Mutations in a minibinder against NusG

The target is the bacterial transcription termination/antitermination protein NusG.

Target sequence: MTDKLWYVIHTYAGQEDKVKTNLLQRIEKMKMDNYIYDIIIPKKKVTEYKNKKKKEVEKRIYPGYVMVEMILSDDSWFVVRNTPGVTGFIGLGNKPTPLSDKEVQNIFEQIGHGTKQKKIDFELNVGQKAKITDGPFEDFVGTISDINTEKQVVKVKLKIFGRETLVELDFSQVEEA

Starting binder sequence: SIEEQLRLATYFLNFFMKNPPRYRIRLPDAPDGDIDTDAGAARSMRDFQRALLEKIIELRRQQ

A model of the two together, with the target as the first chain:
Amino acid sequence: MTDKLWYVIHTYAGQEDKVKTNLLQRIEKMKMDNYIYDIIIPKKKVTEYKNKKKKEVEKRIYPGYVMVEMILSDDSWFVVRNTPGVTGFIGLGNKPTPLSDKEVQNIFEQIGHGTKQKKIDFELNVGQKAKITDGPFEDFVGTISDINTEKQVVKVKLKIFGRETLVELDFSQVEEA
Amino acid sequence: SIEEQLRLATYFLNFFMKNPPRYRIRLPDAPDGDIDTDAGAARSMRDFQRALLEKIIELRRQQ
């Protein structure tokens, strides 16, 4: 009944900051402080090389998506949903589906709240079998089909209910089978 | 292991309804590079979720 959980809302692309500002104002105006607690636009700092200068810029990890920590009720839903620029909550149909604690942790790790980012030496190769160590496919074994060292992601072919399914995983989510 | 498959398919469907855009999954009938774009990944995720639902229905009929 009083569960404070993280939800994802969809916005028009490029409107994430405006939505955050508008929602913060509506929370104060409508006295929703006890229902809507935090609003996060998932961004990470990326080093750019421009005109022979290093420059740090923030890049949105999920363009068009904003995370909201809230207690879901008819009133809080209405306040968020009717904020200018919000197109809806993410979930099955129009029913908001909250993020799990593990999913929240993973997102905050990507934006650098929890730990320093390390480069991961990836020693597996295309065609090798890999065991998945994290995420919904934990303990599945598949075949590496593609490796992107710049993004530090790997594509793995899994057999899920008899269907060959390609999944993209971080280097940290796989190990040698 | 109909019960195990049903439990697993239900787990996947519930998980991916909660975590839509950060997982890129392609079924074999989707275009190759589809999951390399946000629009393609969203389409492929919807297709995967539909396939999971269809599998759940099939498995329940076999119980």
């Amino acid at each position: 009944m009083t569960d404070k959980l993280w939800y994802v809302i969809h916005t028009y692309a490029g409107q994430e900051d405006k939505v955050k500002t508008n929602l913060l104002q509506r929370i104060e105006k409508m006295k929703m402080d006890n229902y809507i607690y935090d609003i996060i636009i998932p961004k990470k700092k990326v080093t750019e090389y421009k005109n022979k200068k290093k420059k740090e810029v923030e890049k949105r990890i999920y363009p068009g998506y904003v995370m909201v920590e809230m207690i879901l009720s008819d009133d809080s839903w209405f306040v968020v949903r009717n904020t200018p620029g919000v197109t809806g909550f993410i979930g099955l149909g129009n029913k908001p589906t909250p993020l799990s604690d593990k999913e929240v942790q993973n997102i905050f790790e990507q934006i650098g709240h929890g730990t320093k980012q390390k480069k991961i030496d990836f020693e597996l190769n295309v065609g090798q079998k890999a065991k998945i160590t994290d995420g919904p496919f934990e303990d599945f074994v598949g075949t590496i089909s593609d490796i992107n060292t710049e993004k530090q992601v790997v594509k793995v072919k899994l057999k899920i209910f008899g269907r060959e399914t390609l999944v993209e995983l971080d280097f940290s989510q796989v190990e040698e089978a | 292991s109909i019960e195990e498959q049903l439990r697993l398919a239900t787990y996947f469907l519930n998980f991916f309804m909660k975590n839509p855009p950060r997982y890129r999954i392609r079924l074999p009938d989707a275009p190759d590079g589809d999951i390399d774009t946000d629009a393609g990944a969203a389409r492929s995720m919807r297709d995967f979720q539909r396939a999971l639902l269809e599998k759940i229905i099939e498995l329940r009929r076999q119980q």

All structures and changes in binding described here are computed predictions, not laboratory measurements.

The first candidate carries L8I and F15H, and its predicted affinity is lower than that of the starting design, which remains the incumbent, or best design so far. In the binder's first helix, L8 rests against target F161 and F15 against target P136. Isoleucine branches closer to the backbone than leucine, and histidine is more polar than phenylalanine. Either could disturb these nonpolar contacts, but the candidate has no reliable bound model to show how.

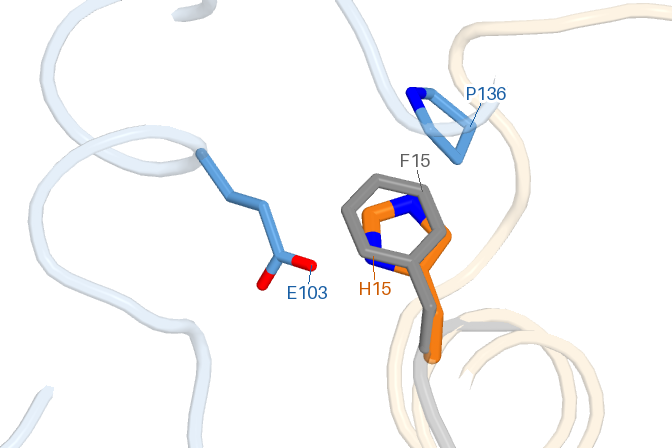
F15H near target E103 and P136, with the old side chain gray, the new one orange and target residues blue. The close-ups each come from a single predicted structure, whose polar contacts are dashed; the text follows the consensus of the predictions, so the two can differ.

After F48V, in the second helix, predicted binding is reduced. The binder's F48 lies against target I160 and T165, whereas the valine variant cannot be placed on the target with confidence. The much shorter side chain probably leaves part of the ring's space empty.

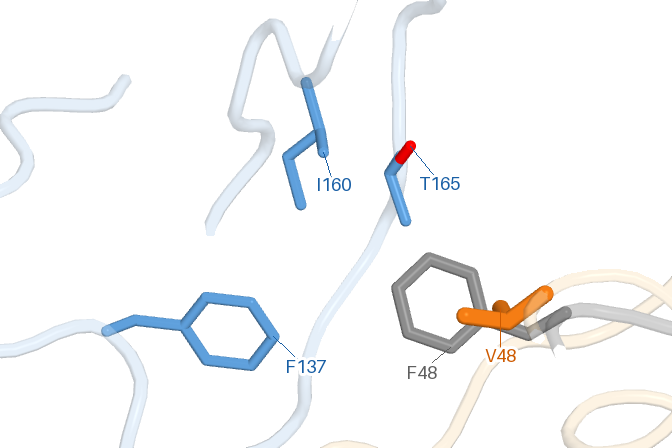
F48V with target F137, I160 and T165.

Following K18E and L27Q, the target is expected to be bound about as well as by the incumbent. Binder position 18, in the first helix, makes no lasting target contact with either charge. On the binder's strand, L27 only grazes target R163, E164 and T165, while glutamine forms a hydrogen bond to R163. That bond may do little more than replace bonds to water. Neither mutation is kept.

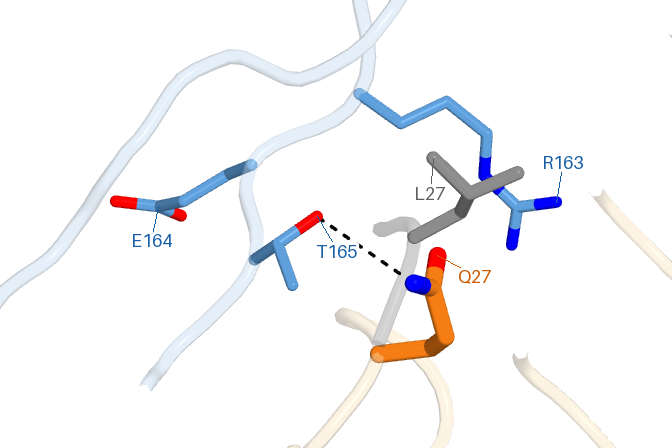
L27Q beside target R163, E164 and T165.

If F12V and F16H are introduced into the first helix, binding is predicted to weaken. Both original rings touch target P136 and F137, and binder F12 also reaches target F140 and F161. No dependable complex emerges for the candidate. Shrinking one side chain while making the other polar plausibly leaves this hydrophobic patch poorly covered, though the two effects cannot be separated.

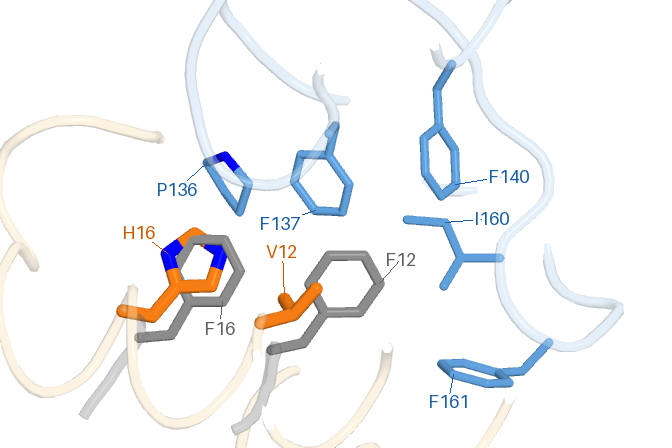
F12V and F16H with target P136, F137, F140, I160 and F161.

Where A9V and F48L are made, the binder's computed affinity slips. A9, in the first helix, sits against target F161, and binder F48 meets target I160 and T165; where their replacements would lie is uncertain. Valine might crowd the space that alanine occupies, or leucine might be a poor substitute for a flat ring.

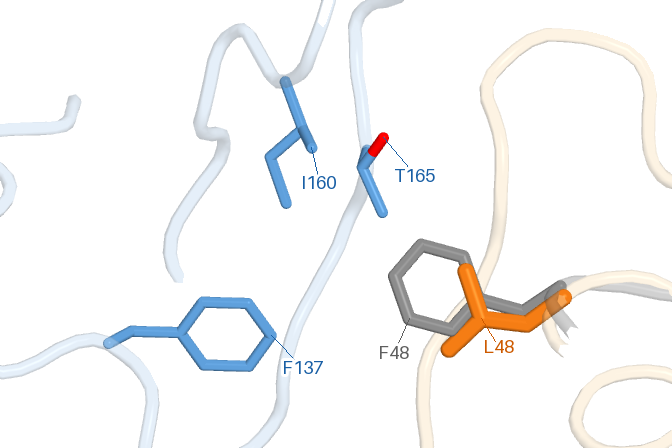
F48L near target F137, I160 and T165.

The binder with F15I should, by prediction, bind less avidly than the incumbent. Its original F15 covers target P136, and with isoleucine there is no convincing bound arrangement. Since this lone mutation keeps the position nonpolar, shape seems to matter: an aromatic face stacks well on a proline ring, as a branched aliphatic chain cannot.

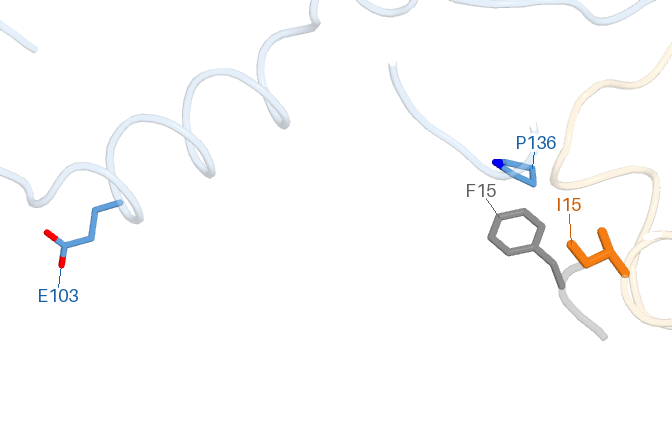
F15I beside target E103 and P136.

The I35L candidate's modelled affinity is seemingly the same as the incumbent's. In a binder loop, isoleucine and leucine both lean on target K155 and L166, suggesting that this spot accepts either branching pattern. The incumbent retains I35.

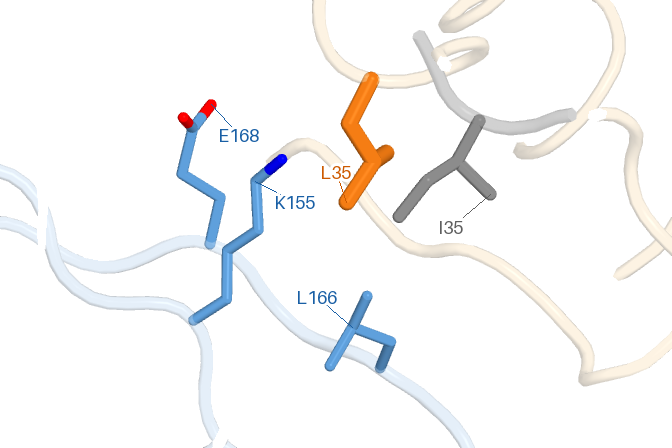
I35L with target K155, L166 and E168.

With F15Y and D38V, predicted binding is reduced. Binder F15 contacts target P136, while D38, in the second helix, has no regular partner on the target. The candidate's placement is unresolved. Tyrosine keeps the ring but adds a hydroxyl that may be hard to accommodate; alternatively, valine at position 38 may unsettle the binder's own fold.

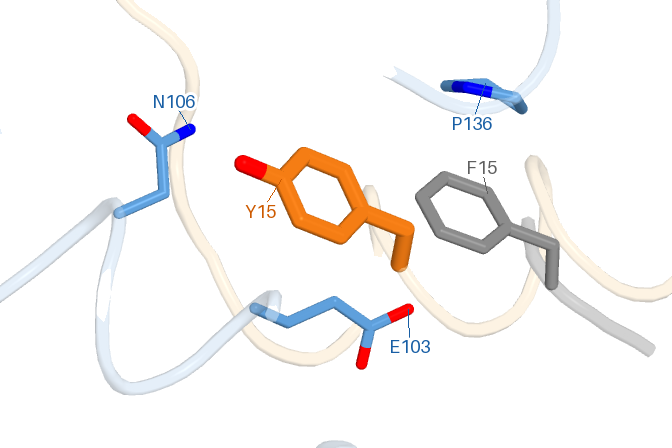
F15Y near target E103, N106 and P136.

Following Q5N and R24Q, the target is expected to be held less well than by the incumbent. Q5, in the first helix, touches target F161. On the binder's strand, R24 lies alongside target E168, joined to it by a backbone hydrogen bond and a salt bridge. Both replacements are shorter and glutamine is uncharged, but without a trustworthy model of this complex the cause remains open.

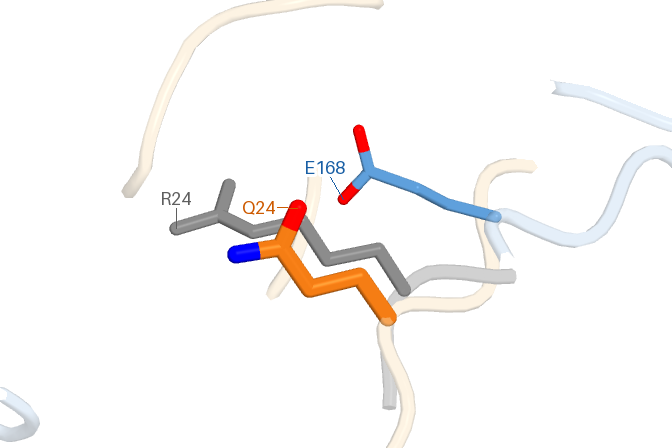
R24Q and target E168.

If F16M and K55R are introduced, modelled binding weakens. Binder F16 rests on target P136 and F137, and binder K55, in the second helix, on target F161. The candidate settles into no clear position. Methionine exchanges a rigid ring for a flexible chain, and arginine keeps the charge with a broader tip, so either might loosen the packing.

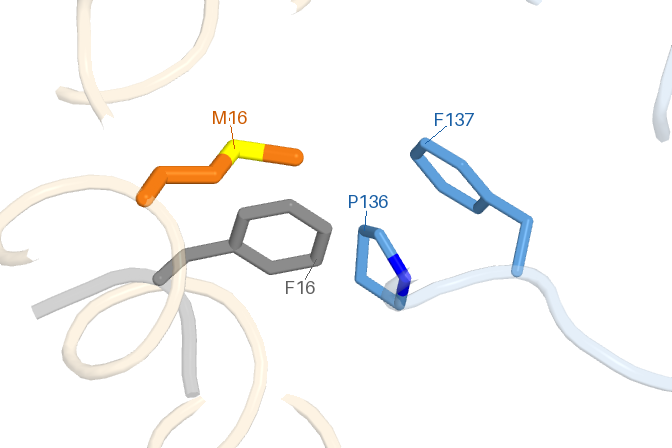
F16M with target P136 and F137.

Where F48L is made alone, predicted affinity falls. The contacts of binder F48 with target I160 and T165 give way to an ill-defined complex. Leucine therefore carries a computed cost even without A9V. Taken with F48V, this suggests that the site calls for the size or flatness of an aromatic ring as well as hydrophobicity.

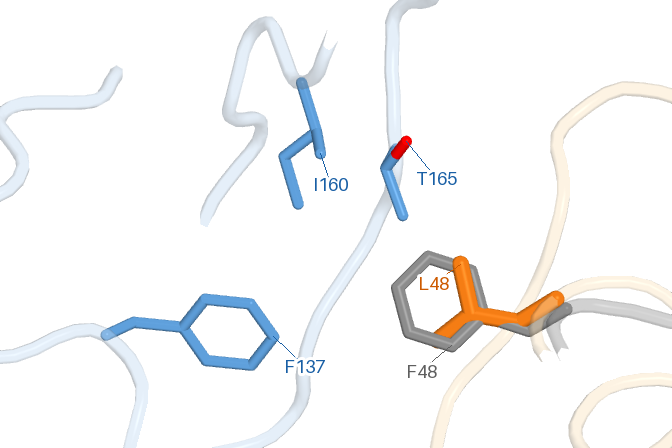
F48L beside target F137, I160 and T165.

The binder with Y11R and R24S is expected to bind less avidly than the incumbent. Binder Y11, in the first helix, lies against target P136, and binder R24 pairs with target E168 through both backbone and side chain. The candidate's own contacts cannot be assigned reliably. Arginine puts a charge where a ring met the proline, and serine can form no salt bridge, so either mutation could be responsible.

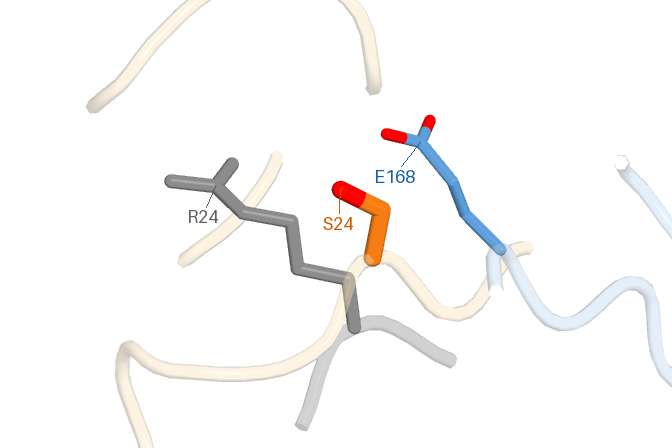
R24S and target E168.

The P21S candidate's predicted affinity is far higher than the starting design's, and it becomes the incumbent. Neither proline nor serine at this position, in the loop before the strand, keeps steady contact with the target. The differences appear nearby: binder Y23 gains packing against target L169 and a hydrogen bond to target Q173, and binder L27 now rests on target R163. Proline restricts the backbone, so removing it may let the loop and strand seat better. The salt bridge from binder R24 to target E168 disappears, so it is apparently dispensable here.

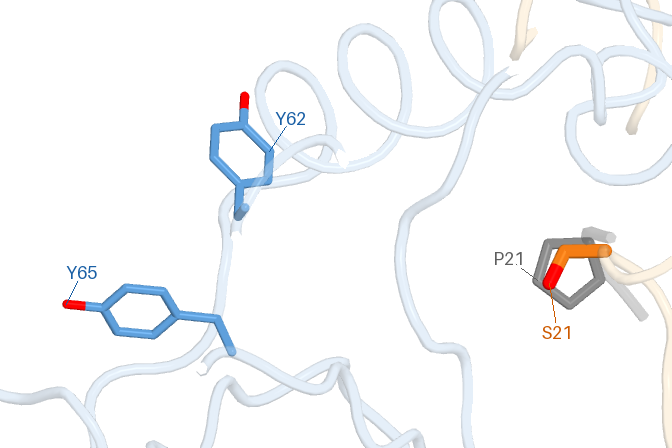
P21S with target Y62 and Y65.

After I25V and D47Q, modelled binding improves, and both mutations join P21S in the incumbent. On the binder's strand, valine touches target F137 and V167 just as isoleucine does. Position 47, in the second helix, has no persistent target contact before or after. The contacts thus leave the gain unexplained. A smaller side chain may let the strand fit more snugly, or losing a negative charge may suit the binder's helix.

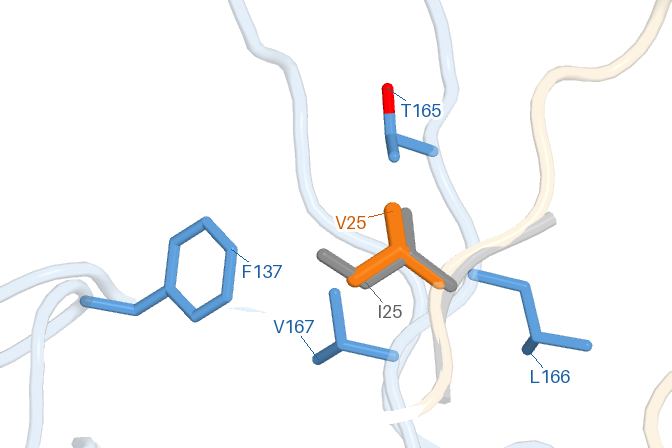
I25V with target F137, T165, L166 and V167.

Following F12L and P28L, the target is predicted to be bound better than by the incumbent, and both mutations are carried forward. In the first helix, leucine at position 12 keeps the ring's contacts with target P136 and F137 but gives up F140, I160 and F161. In the loop after the strand, binder P28 touches only target E164, whereas leucine also reaches target K157 and L166 and forms a backbone hydrogen bond with E164. Elsewhere, binder L8 picks up target F140 and binder F48 gains a contact with target T165, while binder R26 loses its packing against target L166. Leucine has the backbone NH that proline lacks, so extended strand pairing is a plausible source of the gain, although neither mutation is tested alone.

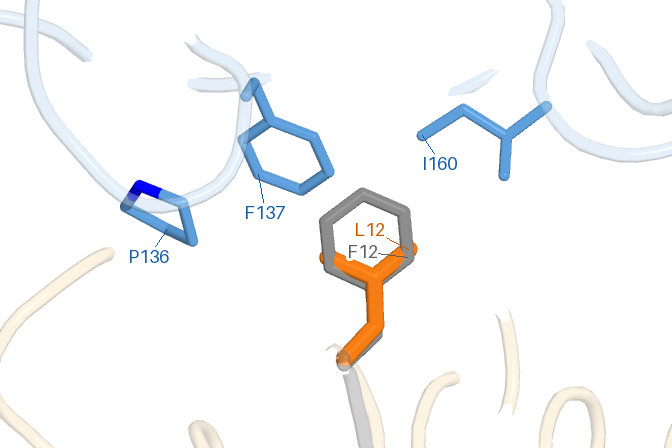
F12L beside target P136, F137 and I160.

If R26K and F48Y are introduced, computed binding stays about the same, and neither is adopted. Lysine preserves the binder strand's backbone hydrogen bond with target L166, a bond that does not involve the side chain. Tyrosine keeps the contacts that binder F48 now makes with target F137 and T165 but loses I160, and binder V25 no longer rests on target F137. Its tolerance fits a preference for a ring at position 48, though valine and leucine were tried in an earlier design.

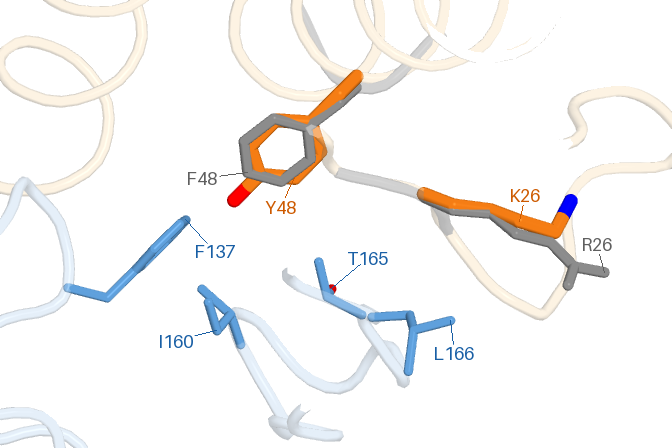
F48Y and R26K with target F137, I160, T165 and L166.

The best design overall carries F12L, P21S, I25V, P28L and D47Q. It is predicted to bind far better than the starting design, and its interface is modelled with confidence.

Final binder sequence: SIEEQLRLATYLLNFFMKNPSRYRVRLLDAPDGDIDTDAGAARSMRQFQRALLEKIIELRRQQ

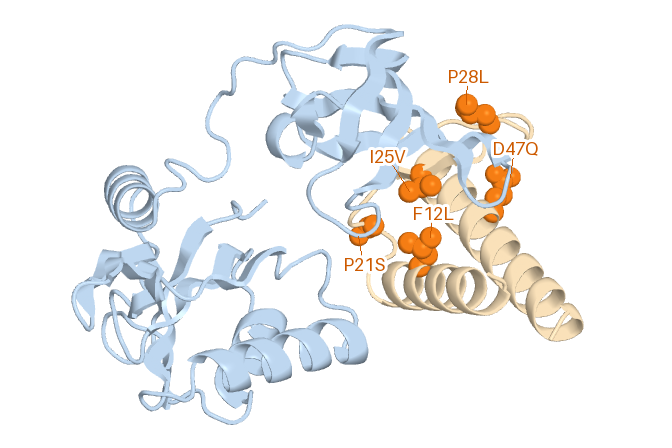
The final complex, with the target pale blue, the binder pale orange and the side chains that differ from the start as orange spheres.

The predictions favor a binder that covers the target's hydrophobic patch at P136, F137, F140, I160 and F161 while pairing a strand with the target's backbone from E164 to E168. On the patch, the binder's aromatic Y11, F15, F16 and Y23 gather around target P136, and its Q5, L8, A9, L52 and K55 surround target F161. The clearest side-chain preferences are phenylalanine at binder position 15 and an aromatic ring at 48. Position 12 can hold leucine, at least alongside P28L, and position 35 takes isoleucine or leucine.

Along the target's strand, binder positions 24, 26 and 28 supply the backbone hydrogen bonds, with a branched nonpolar residue at 25 facing target F137 and V167. In the final model, binder D29 and D36 add salt bridges to target R163 and K155, respectively. The predictions favor replacing the prolines that flank the binder's strand, most clearly with serine at 21 and, on the evidence of a paired mutation, with leucine at 28. They disfavor trading the ring at 15 or 48 for a smaller aliphatic side chain. Less certainly, since these changes come only in pairs, they also argue against replacing Y11 or F16, shrinking position 12 to valine, or shortening R24.